A nanobody against a Bradyrhizobium cupin protein

The starting design is a nanobody of 114 residues with no reliably predicted placement on its target, a Cupin 2 conserved barrel domain-containing protein from Bradyrhizobium sp. C9. All structures and binding effects described here are computed, not measured.

Target sequence: MLRCADCDRSFTGEGGCGARCTEPRQQKRGNLTGMNMEIVTSISELKPGDTSTLHIHHGDESYYFLEGGTVELPDGRQVPIPTGTIGLNVRDTPHGAYKVVGDKTIKLLTVHIVDKGKPLYDTPK

Starting nanobody: QVQLVESGGGLVQAGGSLRLSCAASGSISGIINEGWYRQAPGKQRELVAAIVAGVLTLYADSVKGRFTLSRDNAKNTVYLQMNSLKPEDTAVYYCNVSMFNSYWGQGTQVTVSS

Numbering runs sequentially along each chain and follows no antibody scheme. Every swap is made in the binder, on the best design so far.

The first step is Ile32Leu in CDR1, where the isoleucine has no assignable contacts. The variant's predicted association is on par with the start, which is kept. Its placement remains just as uncertain.

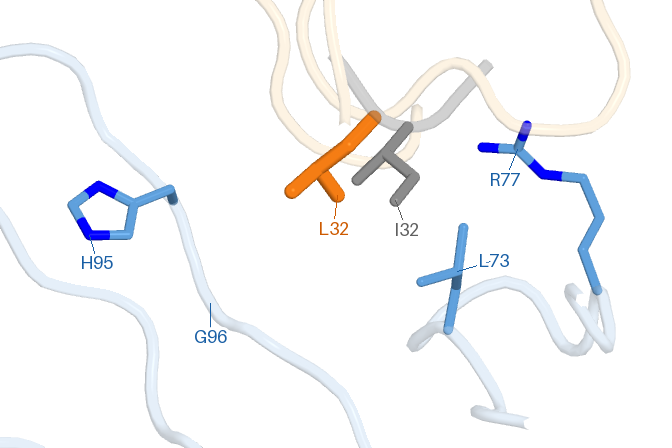
Ile32Leu, with the old side chain gray, the new one orange, and target Leu73, Arg77, His95 and Gly96 blue. Each close-up shows one of several predicted models, with close polar atoms joined by dashes; the discussion ignores those that don't recur across predictions.

Ala53Gly removes a methyl group from CDR2, again with no known partner. The computed effect on binding is strongly positive, and the swap is kept. The nanobody now has a defined placement, with a backbone-to-backbone hydrogen bond between its Gly53 and target Asp75. Glycine's small size and flexibility may allow the two main chains to meet.

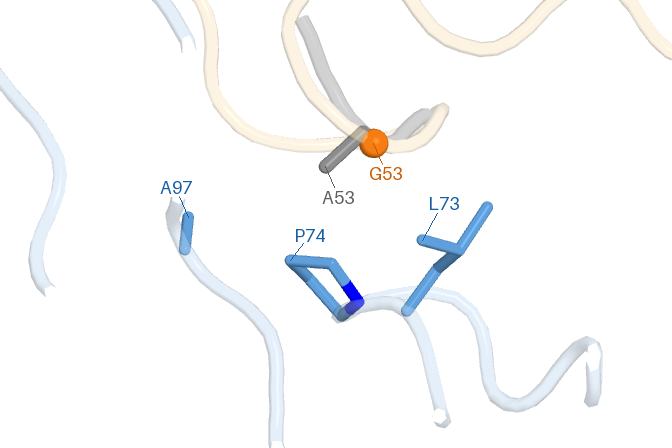
Ala53Gly near target Leu73, Pro74 and Ala97.

Ser102Gln lengthens a CDR3 residue that grazes target Leu88 and Val90. It is expected to make little difference to binding, and serine stays. Glutamine lies against both residues and hydrogen bonds to the Leu88 backbone, but these added contacts bring no clear gain.

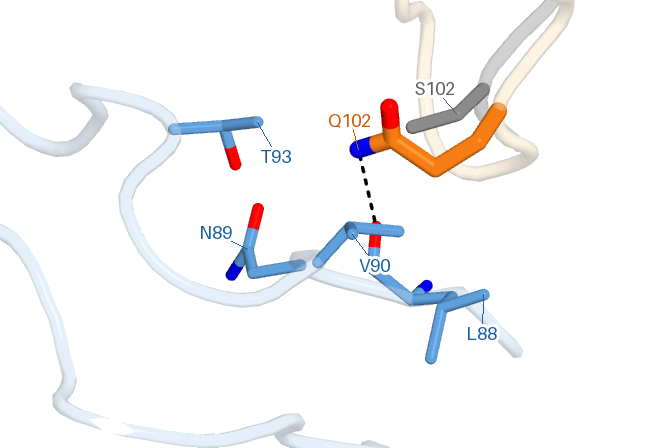
Ser102Gln beside target Leu88, Asn89, Val90 and Thr93.

Ile32Leu returns, now that the isoleucine rests on target Leu73. Predicted association is disfavored relative to the best design so far, and the swap is dropped. Leucine also reaches Leu73, but binder Trp104 loses touch with target Thr93, suggesting that the different branching shifts how the nanobody sits.

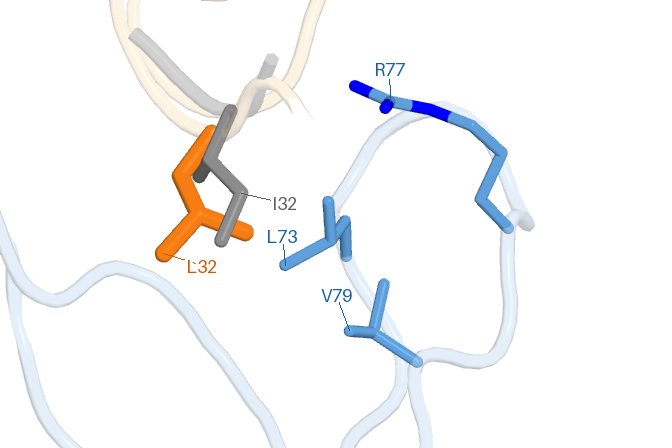
Ile32Leu near target Leu73, Arg77 and Val79.

The next step pairs Val55Thr in CDR2 with Ser98Gln in CDR3. The valine lies against target Pro74 and Asp75, while the serine has no lasting contact. The predicted effect is positive, and both swaps are carried forward. Thr55 keeps the valine's partners, and Gln98 hydrogen bonds to target Thr93. Glutamine's reach may help, as may a hydroxyl near an aspartate, but their shares cannot be separated.

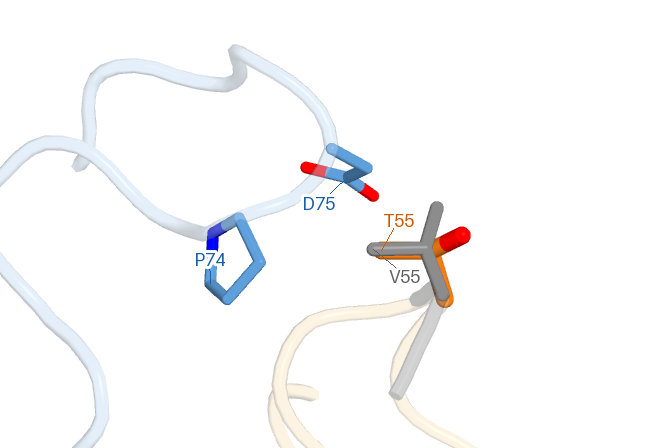
Val55Thr beside target Pro74 and Asp75.

Thr55Leu and Leu58Tyr enlarge two CDR2 residues, the threonine on target Pro74 and Asp75, the leucine on target Leu54, Pro94 and Pro124. Together they are predicted to impair binding greatly, and neither is kept. Leu55 holds the same partners, while Tyr58 exchanges target Leu54 for Lys125. Binder Tyr37 replaces Gln98 in bonding to target Thr93, and binder Phe100 loses its backbone hydrogen bond with target Leu88. Extra bulk in CDR2 may displace CDR3.

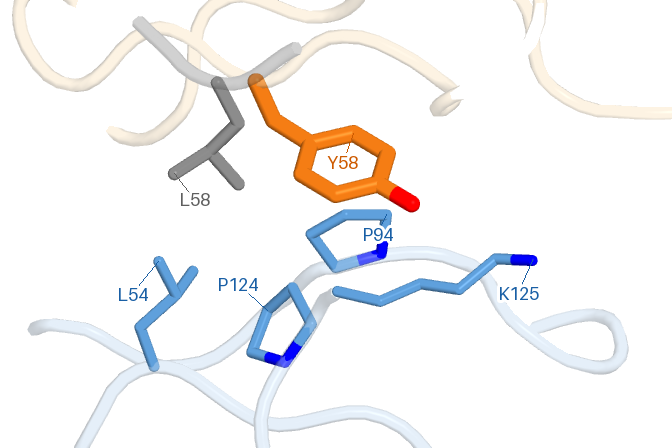
Leu58Tyr among target Leu54, Pro94, Pro124 and Lys125.

Asn33Leu replaces a CDR1 residue that brushes target Pro94 and His95. Modelled association is strongly disfavored, so asparagine stays. Leucine settles on target Pro94, and binder Ser29 gains a backbone hydrogen bond to target Arg77. However, binder Val52 leaves that proline, and binder Tyr37 and Gln98 lose their contacts with target Thr93. The leucine seems to intrude on a loop that its neighbors already hold.

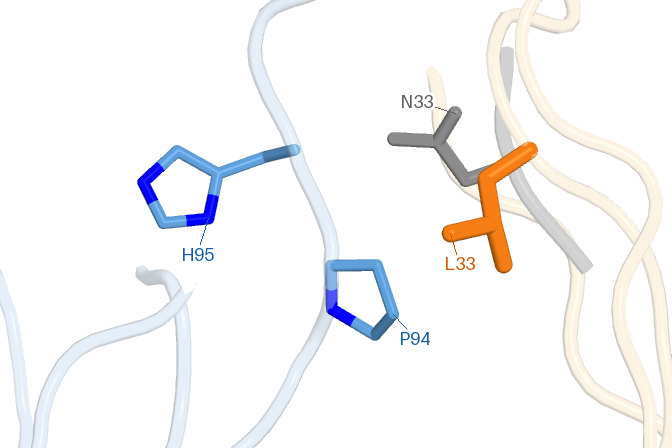
Asn33Leu beside target Pro94 and His95.

Val52Thr and Leu58Met alter CDR2 residues that share target Leu54 and Pro94, with the leucine also on Pro124. The computed effect is strongly negative, and the pair is dropped. Thr52 keeps target Leu54 and hydrogen bonds to the Pro94 backbone, while Met58 loses Leu54. Binder Thr55 leaves target Pro74, and the CDR3 hydrogen bonds to target Thr93 and Leu88 disappear. This patch may prefer compact nonpolar groups, though either swap could be responsible.

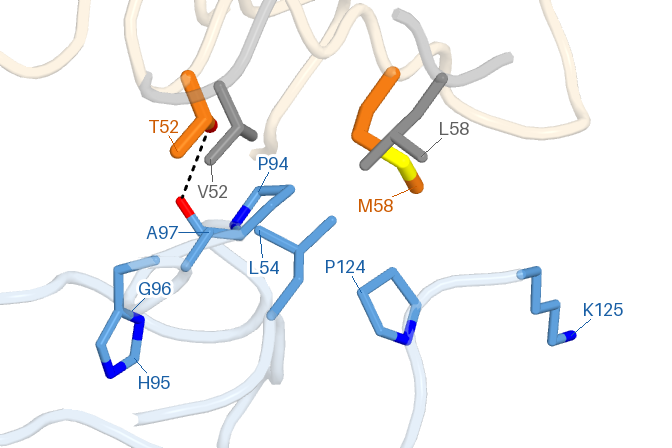
Val52Thr and Leu58Met with target residues including Leu54, Pro94 and Pro124.

Gly53Thr adds a branched side chain where the binder's backbone bonds to target Asp75. It is expected to weaken binding sharply, and glycine stays. Threonine touches target Pro74, but the backbone bond is gone, and binder Leu56 and Leu58 leave target Pro74 and Leu54, respectively. Rearranged hydrogen bonds to target Asn89, Thr93 and Pro94 do not compensate. Like alanine, threonine probably hinders the main chains' approach.

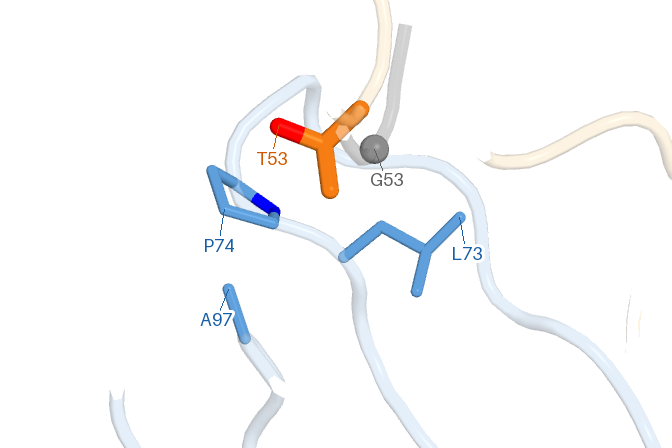
Gly53Thr near target Leu73, Pro74 and Ala97.

Asn101Arg changes a CDR3 residue with no persistent target contact. Predicted association falls far below that of the best design so far, and the swap is discarded. Arginine only skims target Leu88, while binder Phe100 leaves target Tyr63 and binder Gln98 loses its bond to target Thr93. The asparagine may help shape the loop, or the long, charged replacement may distort it.

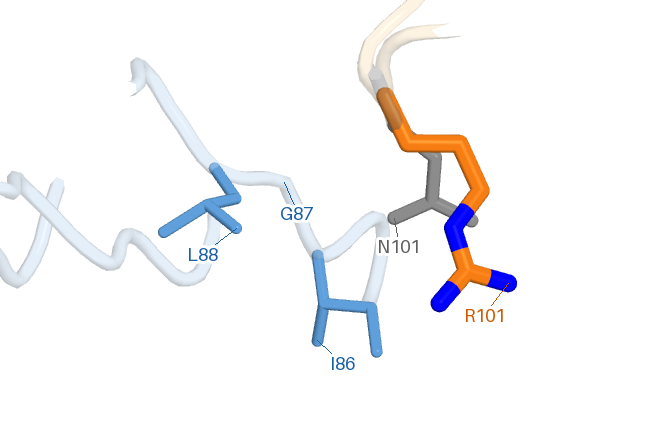
Asn101Arg beside target Ile86, Gly87 and Leu88.

Leu58Val is then combined with Ser102Gln. The leucine touches target Leu54, Pro94 and Pro124, and the serine lightly meets target Leu88 and Val90. The modelled effect is positive, and both are kept. Val58 retains target Leu54 and Pro124, and Gln102 repeats its earlier packing and hydrogen bond, although binder Gln98 loses its bond to target Thr93. Ser102Gln alone is neutral in an earlier design, which points to the smaller valine or to the combination.

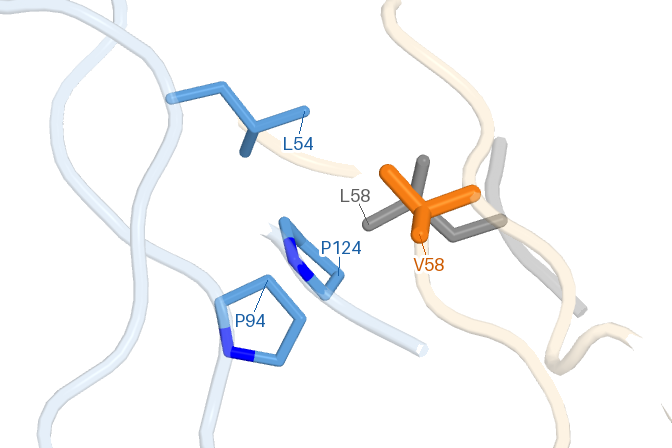
Leu58Val among target Leu54, Pro94 and Pro124.

Gly54Phe puts a ring on a CDR2 residue in slight contact with target Asp75 and Arg77. It is predicted to impair binding severely and is dropped. The ring lies on Arg77 and hydrogen bonds form elsewhere, but binder Gly53 loses its bond with target Asp75, and binder Ala50 and Thr55 leave target Pro94 and Pro74, respectively. The loop probably needs glycine's flexibility or small size here too.

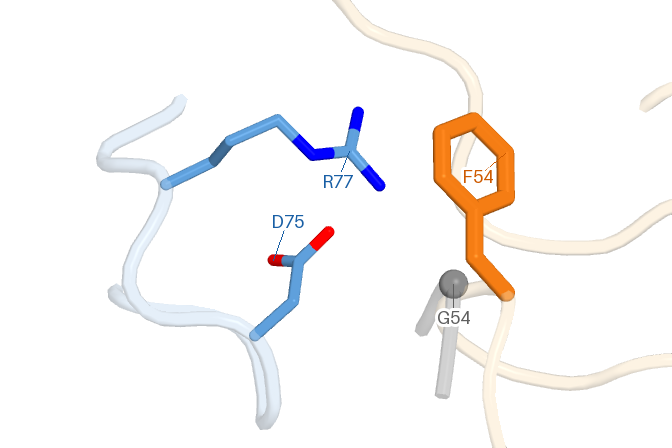
Gly54Phe beside target Asp75 and Arg77.

Gly54Thr changes the same glycine, together with Leu56Arg, whose leucine rests on target Pro74. Computed association is strongly disfavored, and neither swap is kept. No reliable placement remains, so contacts cannot explain the result. A stiffer turn and a charge against the proline are both plausible causes.

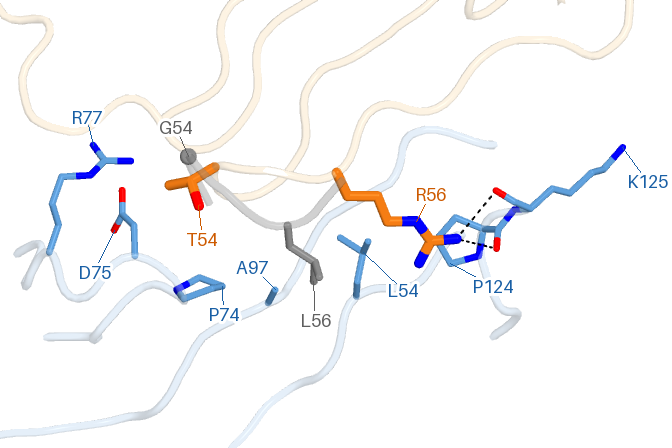
Gly54Thr and Leu56Arg with target residues including Pro74, Asp75 and Arg77.

Leu56Pro replaces that same leucine, alongside Phe100Ile. The phenylalanine sits against target Tyr63, Ile81 and Thr85, and its backbone bonds with target Leu88. The predicted effect is strongly negative, and both are discarded. Pro56 makes no lasting contact, while Ile100 keeps target Thr85 and gains a backbone hydrogen bond to target Tyr63. CDR3 trades its bonds to target Leu88 for others to Asn89 and Thr93. Lost aromatic packing, a constrained CDR2, or both could account for this.

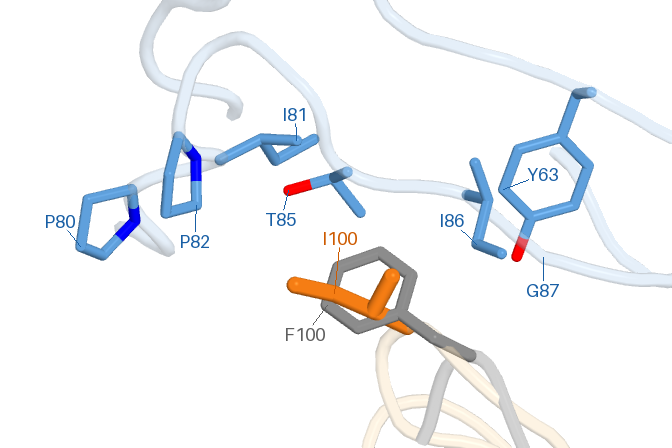
Phe100Ile with target residues including Tyr63, Ile81 and Thr85.

Ile32Phe and Leu56Val change residues resting on target Leu73 and Pro74, respectively. They are expected to leave binding about the same and are not adopted. Phe32 moves to target Val79, and Val56 keeps target Pro74, though binder Thr55 loses it. One set of nonpolar contacts seems to stand in for another.

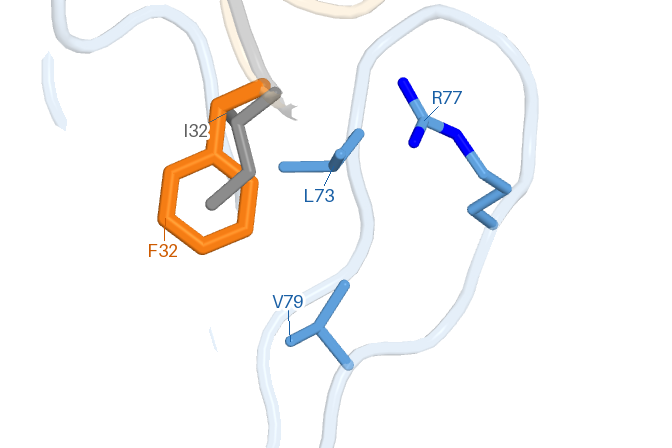
Ile32Phe near target Leu73, Arg77 and Val79.

Val52Arg and Gly53Met replace the valine on target Leu54 and Pro94 and the glycine bonded to target Asp75. Predicted association is strongly disfavored, and the pair is dropped. The nanobody can no longer be placed with confidence. Long side chains may crowd this close approach, although neither swap is tested alone.

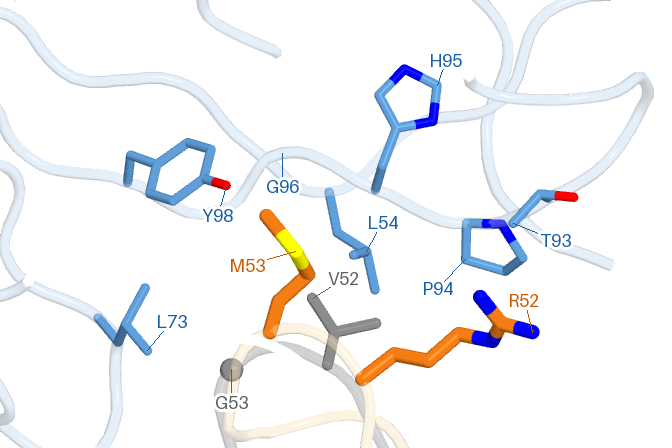
Val52Arg and Gly53Met with target residues including Leu54, Leu73 and Pro94.

The best design overall carries Ala53Gly, Val55Thr, Leu58Val, Ser98Gln and Ser102Gln. Its predicted binding is far better than the start's, and its interface is modelled with confidence.

Final nanobody: QVQLVESGGGLVQAGGSLRLSCAASGSISGIINEGWYRQAPGKQRELVAAIVGGTLTVYADSVKGRFTLSRDNAKNTVYLQMNSLKPEDTAVYYCNVQMFNQYWGQGTQVTVSS

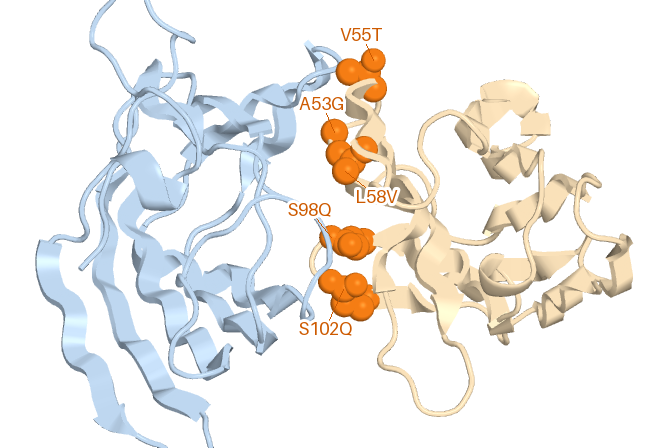
The whole final complex, with the target pale blue, the binder pale orange, and side chains that differ from the start as orange spheres.

The predictions favor a binder that meets this target backbone to backbone, with nonpolar packing nearby. In CDR2, that means glycine at 53 to bond with target Asp75, glycine at 54, and threonine at 55 and an aliphatic residue at 56 against target Pro74. Compact nonpolar groups at 52 and 58 cover target Leu54, Pro94 and Pro124, while binder Tyr37, Leu47 and Ala50 support the target's Thr93 and Pro94 loop. In CDR1, isoleucine at 32 suits target Leu73, and the backbone of binder Ile31 bonds to target Arg77.

In CDR3, the favored design sets Phe100 against target Tyr63, Ile81 and Thr85, and both its backbone and binder Gln102 bond to the target strand at Leu88. The predictions discourage leucine at 32 or 33, arginine at 101, and side chains at 53 or 54. Less certainly, since they come in pairs, they also discourage polar groups at 52 and long ones at 58. A new contact seldom helps in these models when it costs the backbone pairing or the packing around it.